# Editing an antibody against archaeal ribosomal protein eS24

The surface this antibody covered on eS24, a protein of the small ribosomal subunit in Archaea, centered on a loop bearing a proline and two phenylalanines. Beside it lay strands with positively charged side chains and a largely helical stretch. All structures and outcomes here were computed from models of the interface rather than measured.

Target sequence: MMEVKLVSRSKNPFFNREEVEFVVEHEGEGTPNRVEVRRKLAALLNVSLDQVFIRKIETEYGVGQSKGVARVYSSKDVALQIEPDYLINRNLGDESKGAA

Starting antibody variable domains: VH: QVQLQQPGAELVKPGASVKLSCKASGYTFTSDLMHWVKQRPGRGLEWIGRIEPGSGDTAYNEKFKSKATLQVDKPSSTAYMQLSSLTSEDSAVYYCARQPTGGGLLFDYWGQGTTLTVSS VL: QAVVTQESALTTSPGETVTLTCRSSTGAVTDDNYANWVQEKPDHLFTGLIGGTSNRRPGVPARFSGSLIGDKAALTITGGQTEDEAIYFCALIYGETIVFGGGTKLTVL

A model of the two together, with the target as the first chain:
Amino acid sequence: MMEVKLVSRSKNPFFNREEVEFVVEHEGEGTPNRVEVRRKLAALLNVSLDQVFIRKIETEYGVGQSKGVARVYSSKDVALQIEPDYLINRNLGDESKGAA
Amino acid sequence: QVQLQQPGAELVKPGASVKLSCKASGYTFTSDLMHWVKQRPGRGLEWIGRIEPGSGDTAYNEKFKSKATLQVDKPSSTAYMQLSSLTSEDSAVYYCARQPTGGGLLFDYWGQGTTLTVSS
Amino acid sequence: QAVVTQESALTTSPGETVTLTCRSSTGAVTDDNYANWVQEKPDHLFTGLIGGTSNRRPGVPARFSGSLIGDKAALTITGGQTEDEAIYFCALIYGETIVFGGGTKLTVL
Repeated sequence: MMEVKLVSRSKNPFFNREEVEFVVEHEGEGTPNRVEVRRKLAALLNVSLDQVFIRKIETEYGVGQSKGVARVYSSKDVALQIEPDYLINRNLGDESKGAA
Repeated sequence: QVQLQQPGAELVKPGASVKLSCKASGYTFTSDLMHWVKQRPGRGLEWIGRIEPGSGDTAYNEKFKSKATLQVDKPSSTAYMQLSSLTSEDSAVYYCARQPTGGGLLFDYWGQGTTLTVSS
Repeated sequence: QAVVTQESALTTSPGETVTLTCRSSTGAVTDDNYANWVQEKPDHLFTGLIGGTSNRRPGVPARFSGSLIGDKAALTITGGQTEDEAIYFCALIYGETIVFGGGTKLTVL
């Protein structure tokens, strides 16, 4: 039921990462699961899950749609050097919750 | 031992173009970004743009997009900035500065600058 | 266009702690601005000190530290020395561009 679509991708000019805008279509469901969104983004972008860091997801009430922004690094090591700590904790914490 | 060598001065006429150089040594030229920065007396610093030497990929401050062109010559480890249609507003000191990998640093080592004078 | 504002001048003494600040016209400075601090000594001698708000370049003395204080980025020199007399510029990233502050002239007497 949940579908993730890429809206745009652009290379960050200063850091080895991409800035990705995306939409989540989730009719009849509440706020999208961040772990599931990260997994779908990783698949769409053909990268590993630990390269994808969601910055935010904002739900548009009444239309079953959310907009989001993610950062996609060339490796996890690059992400850990550049990404703010609170985003690392949010995304890797989500990964821990969603992983078996 | 990282060094960025720039000529000390350039004198050019209005309407002309100039190509400023920055010769890098002491590191792998293609591994790090190179920035260019403008300094006018009493006006502080302005970021012009940066180039990725390995790919030739560039990014510019919108203010300088029609003024500056960044290039590299990989065999000589030299970065270049061409400034076109020169006016007195282009008289300034121009620096190259290296962006190292990691840590959120944009600048670590700088050249000593080229003083460009645009004069009739 | 964003404007980055710094104190024009500050005076300190050897051994004293001084804090330089970097304010953004667009709102609070955050880690997403990746505040950088650059030192200019006489004859156009520039060197990078700090990036990403608080990350010291290897080789920069530990007395230099970077942080966010309130809505500003800050450079703190703990136990300042006479050789720290210089002009200090901050730089902030705004999306795909970089904006420098006007610079702070630090005098050590």

Residues are numbered sequentially along each chain, without an antibody numbering scheme.

In the starting model, the target's Phe14 was surrounded by heavy Leu33, His35, Trp47 and Leu106 and light Ile93 and Ile98. Each mutant was compared with the working design, the best one up to that point.

## Heavy L33D and light D32W

The mutant carrying heavy L33D and light D32W underperformed badly in silico. It had no reliable pose, so only the old contacts offered clues. Heavy Leu33 had packed on the target's Phe14, and light Asp32 had formed salt bridges with the target's Arg55 and Arg71. Putting a charge beside an aromatic ring while removing one from beside the arginines plausibly hurt at both sites.

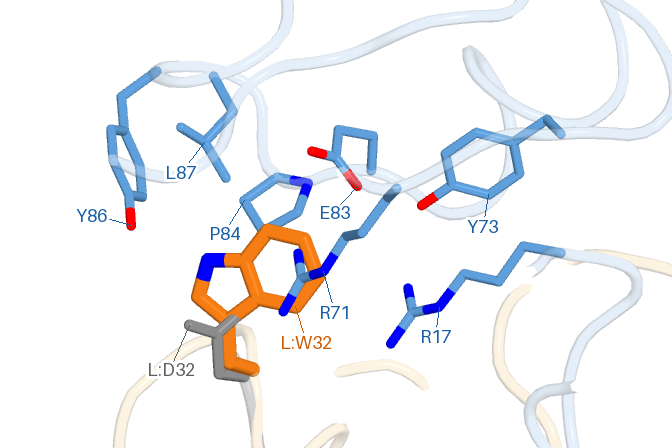
Light D32W laid onto the earlier pose near target Arg17, Arg71 and Pro84, with the old side chain gray, the new one orange and target residues blue. Only one of the repeated predictions is pictured each time, with dashes for its possible hydrogen bonds; the description keeps to bonds found in a majority of the models.

## Heavy L106I and light I98S

Heavy L106I with light I98S was predicted to weaken binding sharply, and the antibody could not be placed with confidence. Both original residues had packed against the target's Phe14. Isoleucine branches closer to the backbone than leucine, and serine is small and polar, so either could have spoiled the fit around the ring.

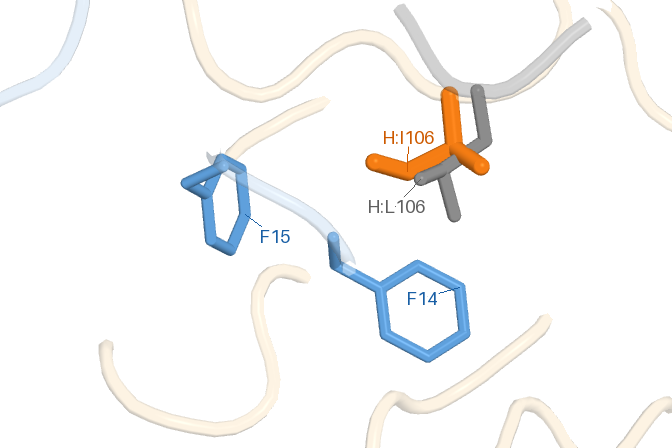
Heavy L106I beside target Phe14 and Phe15.

## Light Y34M and E96L

Light Y34M and E96L came out far behind in the prediction, with no dependable pose. Light Tyr34 had packed on the target's Phe15 and Ile82 and hydrogen-bonded to its Arg17, while light Glu96 had rested on target Pro13. Methionine lacks both the ring and the hydroxyl of tyrosine, a possible cause of the drop.

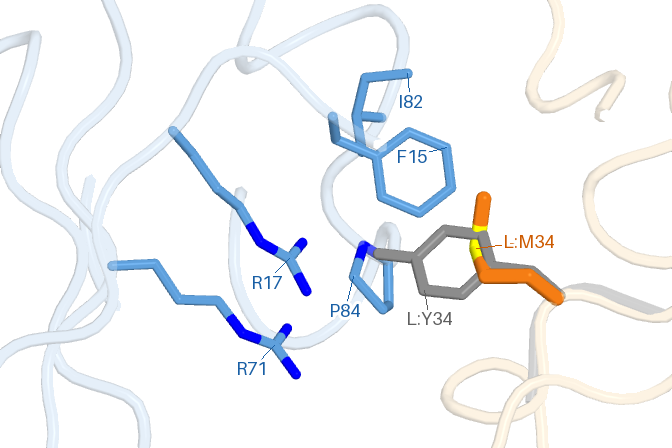
Light Y34M laid onto the earlier pose near target Phe15, Arg17 and Ile82.

## Heavy G104L and light I98R

Pairing heavy G104L with light I98R was predicted to destabilize the complex severely. The binding mode became uncertain. Heavy Gly104 had only grazed the target's Phe15 and Ile82, but the likelier problem was arginine at light 98, which brought a charge into the hydrophobic pocket for target Phe14.

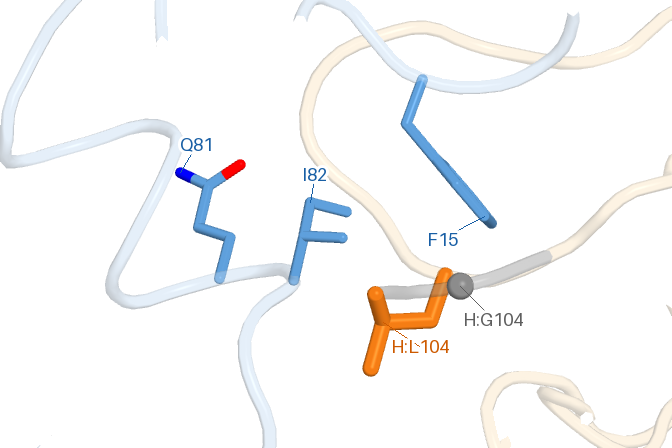
Heavy G104L laid onto the earlier pose near target Phe15, Gln81 and Ile82.

## Light Y34W and E96P

Light Y34W and E96P were predicted to diminish binding greatly, again without a trustworthy pose. Tryptophan is aromatic, but it is bulkier than tyrosine and lacks the hydroxyl suited to the target's Arg17. Proline may also have distorted the light-chain loop that lay against target Pro13.

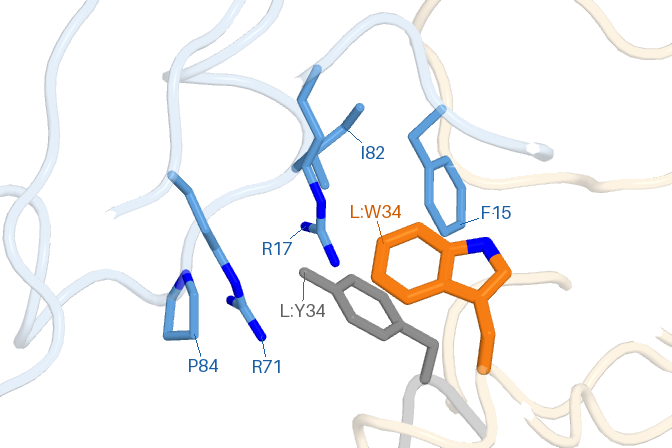
Light Y34W among target Phe15, Arg17, Arg71 and Ile82.

## Light D32Y and G95S

With light D32Y and G95S, the antibody underperformed by a wide margin in silico and settled into no convincing pose. Light Gly95 had scarcely met the target's Phe14. The more evident loss was the negative charge of light Asp32, since tyrosine cannot replace its salt bridges to the target's arginines.

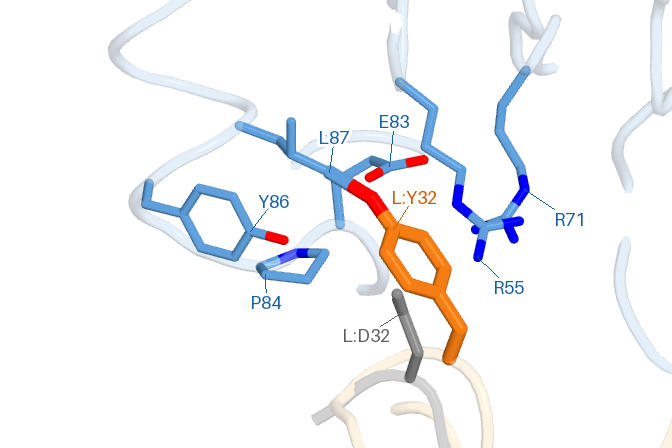
Light D32Y near target Arg55, Arg71 and Pro84.

## Light D32Q and T97Y

Light D32Q with T97Y also came out far behind in the prediction. Neutral light Gln32 packed on the target's Arg55, but the salt bridges were gone. Light Tyr97, like the threonine before it, only brushed target Phe14. Heavy Arg50 gained packing on that ring, while light Asp31 lost target Pro84 and light Tyr34 lost target Ile82. The missing charge at light 32 was a likely cause, though it was never tested alone.

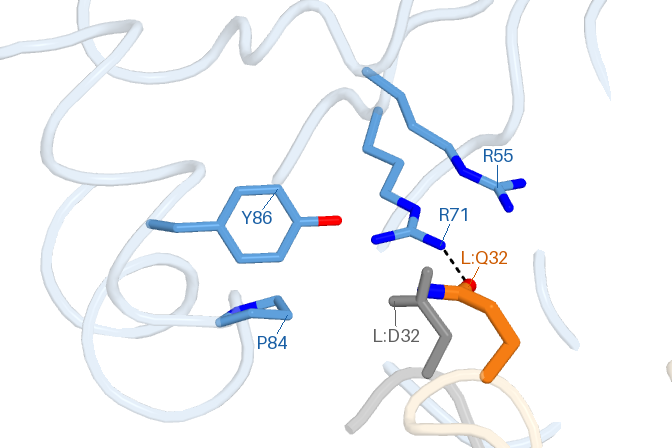
Light D32Q near target Arg55 and Arg71.

## Light E96K and T97S

Light E96K and T97S left predicted binding about the same. Light Lys96 kept the packing on the target's Pro13 and added hydrogen bonds to its Ser10 and the backbone of its Lys11. Light Ser97 stayed marginal to target Phe14. Reversing the charge at light 96 was thus tolerated, but the new bonds brought no evident gain, and the starting antibody remained the working design.

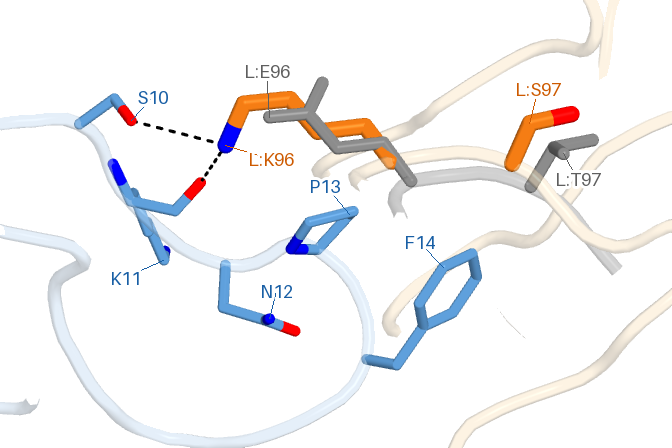
Light E96K and T97S along target Ser10, Lys11, Pro13 and Phe14.

## Heavy G104A and light N55R

The mutant with heavy G104A and light N55R outperformed the working design in silico. Light Asn55 had made no steady contact. The longer arginine formed a salt bridge with the target's Asp85 and hydrogen bonds to the backbone of its Leu80, Gln81 and Glu83, a natural role for a group rich in hydrogen-bond donors. Heavy Ala104 touched the target only lightly, so the arginine probably contributed more. Both edits were carried forward.

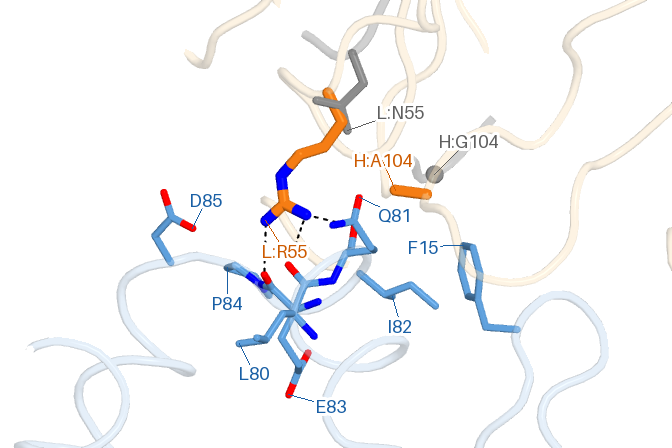
Light N55R and heavy G104A near target Phe15, Leu80, Gln81, Glu83 and Asp85.

## Heavy G102N and G103T

Heavy G102N and G103T were predicted to strengthen binding further. Where glycine had just skimmed the target's Gln81, heavy Asn102 hydrogen-bonded to its Asn16 and packed on its Val78. Heavy Thr103 remained peripheral. Light Asp32 and Tyr34 lost some packing on target Arg55 and Arg17, respectively. The new amide contact may have outweighed this, and replacing glycines may have stiffened the loop. Both edits joined the working design.

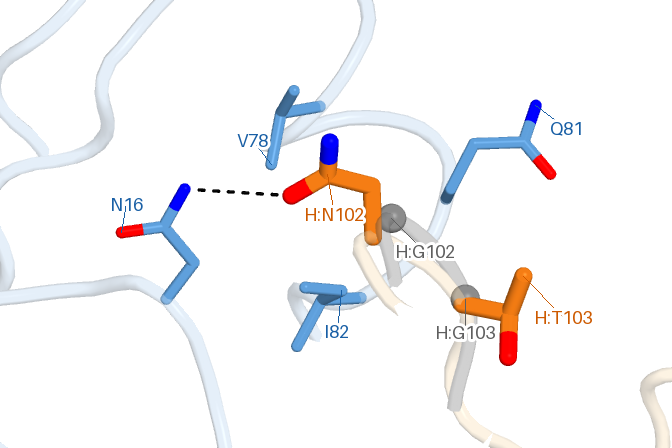
Heavy G102N and G103T near target Asn16, Val78, Gln81 and Ile82.

## Heavy R50T and light Y34F

Heavy R50T plus light Y34F was predicted to diminish binding steeply. Heavy Thr50 lost the arginine's packing and backbone hydrogen bond at target Pro13, although heavy Ala59 picked up packing there. Light Phe34 still lay against target Phe15 and Ile82 but, lacking a hydroxyl, could not bond to target Arg17. Heavy Leu106 also slipped off target Phe14. Either missing hydrogen bond could have mattered.

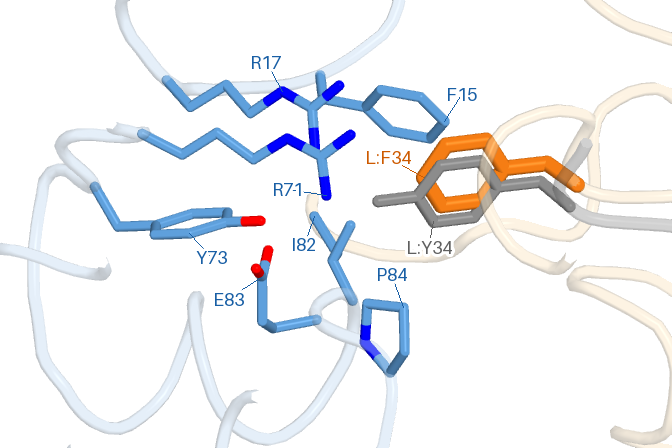
Light Y34F near target Phe15, Arg17 and Ile82.

## Heavy T103Q and A104Y

Heavy T103Q and A104Y came out behind in the prediction. Despite their size, the new side chains made only glancing contact around the target's Phe15, Gln81 and Ile82, much as the old ones had. The contacts did not explain the decline.

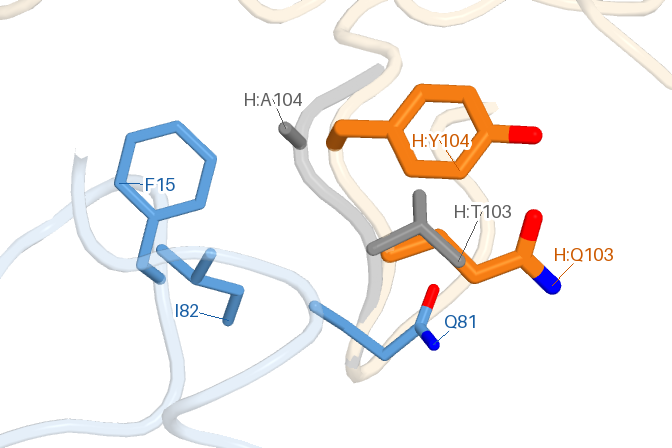
Heavy T103Q and A104Y beside target Phe15, Gln81 and Ile82.

## Light D31E and E96T

Light D31E and E96T made little difference in silico and were not kept. The longer light Glu31 reached the target's Tyr86 as well as its Pro84, and light Tyr34 gained a hydrogen bond to the backbone of target Ile82. Light Thr96 still packed on target Pro13, another sign that this position did not need an acid.

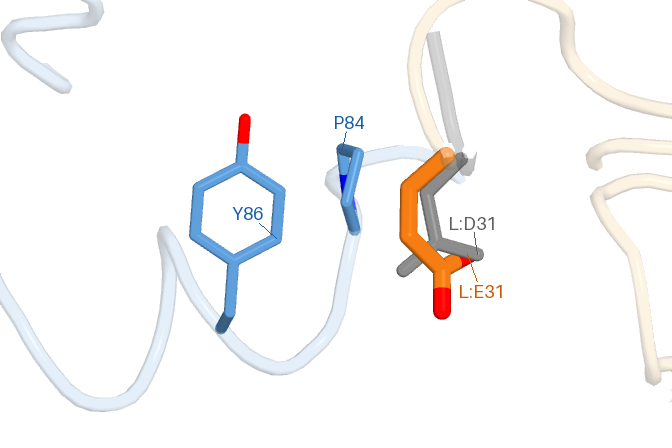
Light D31E beside target Pro84 and Tyr86.

## Heavy Q99N and light D31Y

Heavy Q99N with light D31Y was predicted to boost binding. Light Tyr31 packed on the target's Pro84 and Tyr86, rings that may suit an aromatic partner better than aspartate or glutamate. The shorter heavy Asn99 kept the hydrogen bond to the backbone of target Phe14. Nearby, heavy Thr101 gained packing on target Phe15 and Asn16 and a backbone-to-backbone bond with the latter. Light Tyr34 lost target Ile82, and light Arg55 lost its bond to target Gln81. Either edit could have driven the gain, and both entered the working design.

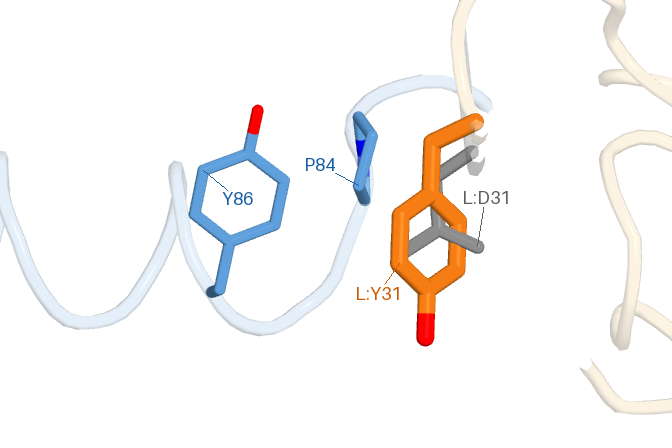
Light D31Y beside target Pro84 and Tyr86.

## Light Y34S and I98R

Light Y34S and I98R were predicted to destabilize the complex drastically, leaving no credible pose. Light Tyr34 had been packing on the target's Phe15 and bonding to its Arg17 and Arg71, which serine was probably too short to reach. Light Arg98 again put a charge where isoleucine had met target Phe14.

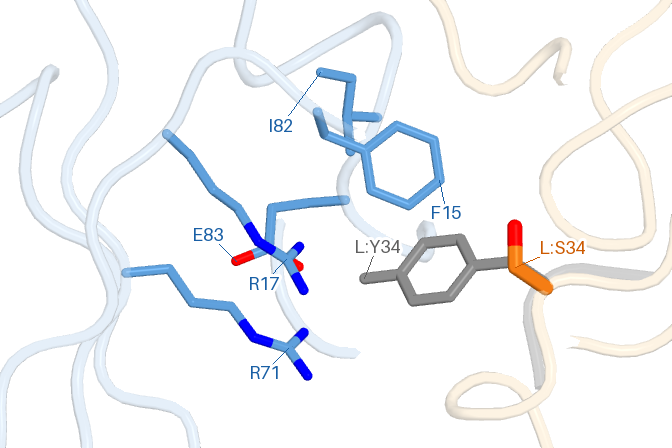
Light Y34S laid onto the earlier pose near target Phe15, Arg17 and Arg71.

## Heavy R50N and T101N

Heavy R50N and T101N came out about level in the prediction and were not adopted. Heavy Asn50 lost the packing on target Pro13 but kept the backbone hydrogen bond that threonine had dropped, hinting that the bond mattered more than the charge. Heavy Asn101 gave up packing on target Asn16 while retaining the backbone bond to it and the contact with target Phe15. Heavy Asp57 gained a salt bridge with target Lys11, which may have offset the losses.

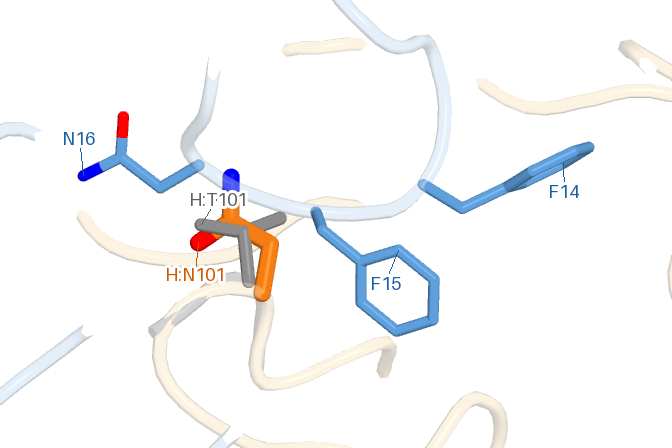
Heavy T101N near target Phe14, Phe15 and Asn16.

## The final design

The best design combined heavy Q99N, G102N, G103T and G104A with light D31Y and N55R. It far outperformed the starting antibody in silico, with a confidently modelled interface.

Final sequence: VH: QVQLQQPGAELVKPGASVKLSCKASGYTFTSDLMHWVKQRPGRGLEWIGRIEPGSGDTAYNEKFKSKATLQVDKPSSTAYMQLSSLTSEDSAVYYCARNPTNTALLFDYWGQGTTLTVSS VL: QAVVTQESALTTSPGETVTLTCRSSTGAVTYDNYANWVQEKPDHLFTGLIGGTSRRRPGVPARFSGSLIGDKAALTITGGQTEDEAIYFCALIYGETIVFGGGTKLTVL

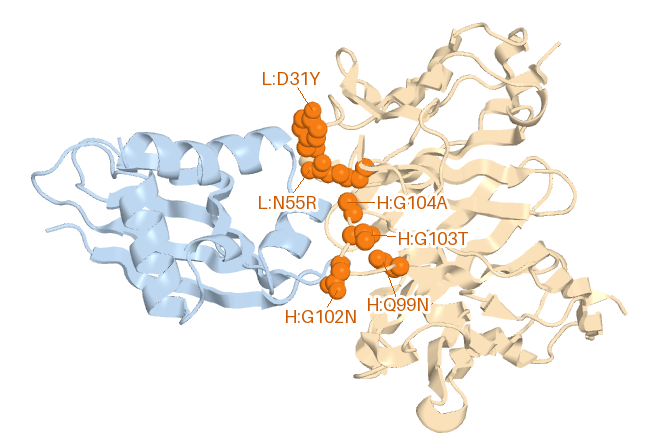
The final complex, with the target pale blue, the antibody pale orange and side chains that differ from the start as orange spheres.

## What eS24 wants from a binder

The predictions favored a snug, largely hydrophobic pocket for the target's Phe14, built from heavy Leu33, His35, Trp47 and Leu106 and light Ile93 and Ile98. Around it they favored an acid at light 32 for the target's Arg55 and Arg71, and tyrosine at light 34, offering a ring to target Phe15 and a hydroxyl to target Arg17. Hydrogen-bond donors at heavy 50 and 99 suited the backbone of target Pro13 and Phe14, while heavy Glu52 paired with target Lys11.

The predicted gains came with contacts around this core: arginine at light 55 for target Asp85 and the nearby backbone, asparagine at heavy 102 for target Asn16, and tyrosine at light 31 for target Pro84 and Tyr86. Light 96 accepted lysine or threonine.

Because edits came in pairs, each single preference remains an inference. On that footing, the predictions argued against charged or small polar replacements in the Phe14 pocket, neutralizing light Asp32, replacing light Tyr34, and adding further bulk at heavy 103 and 104.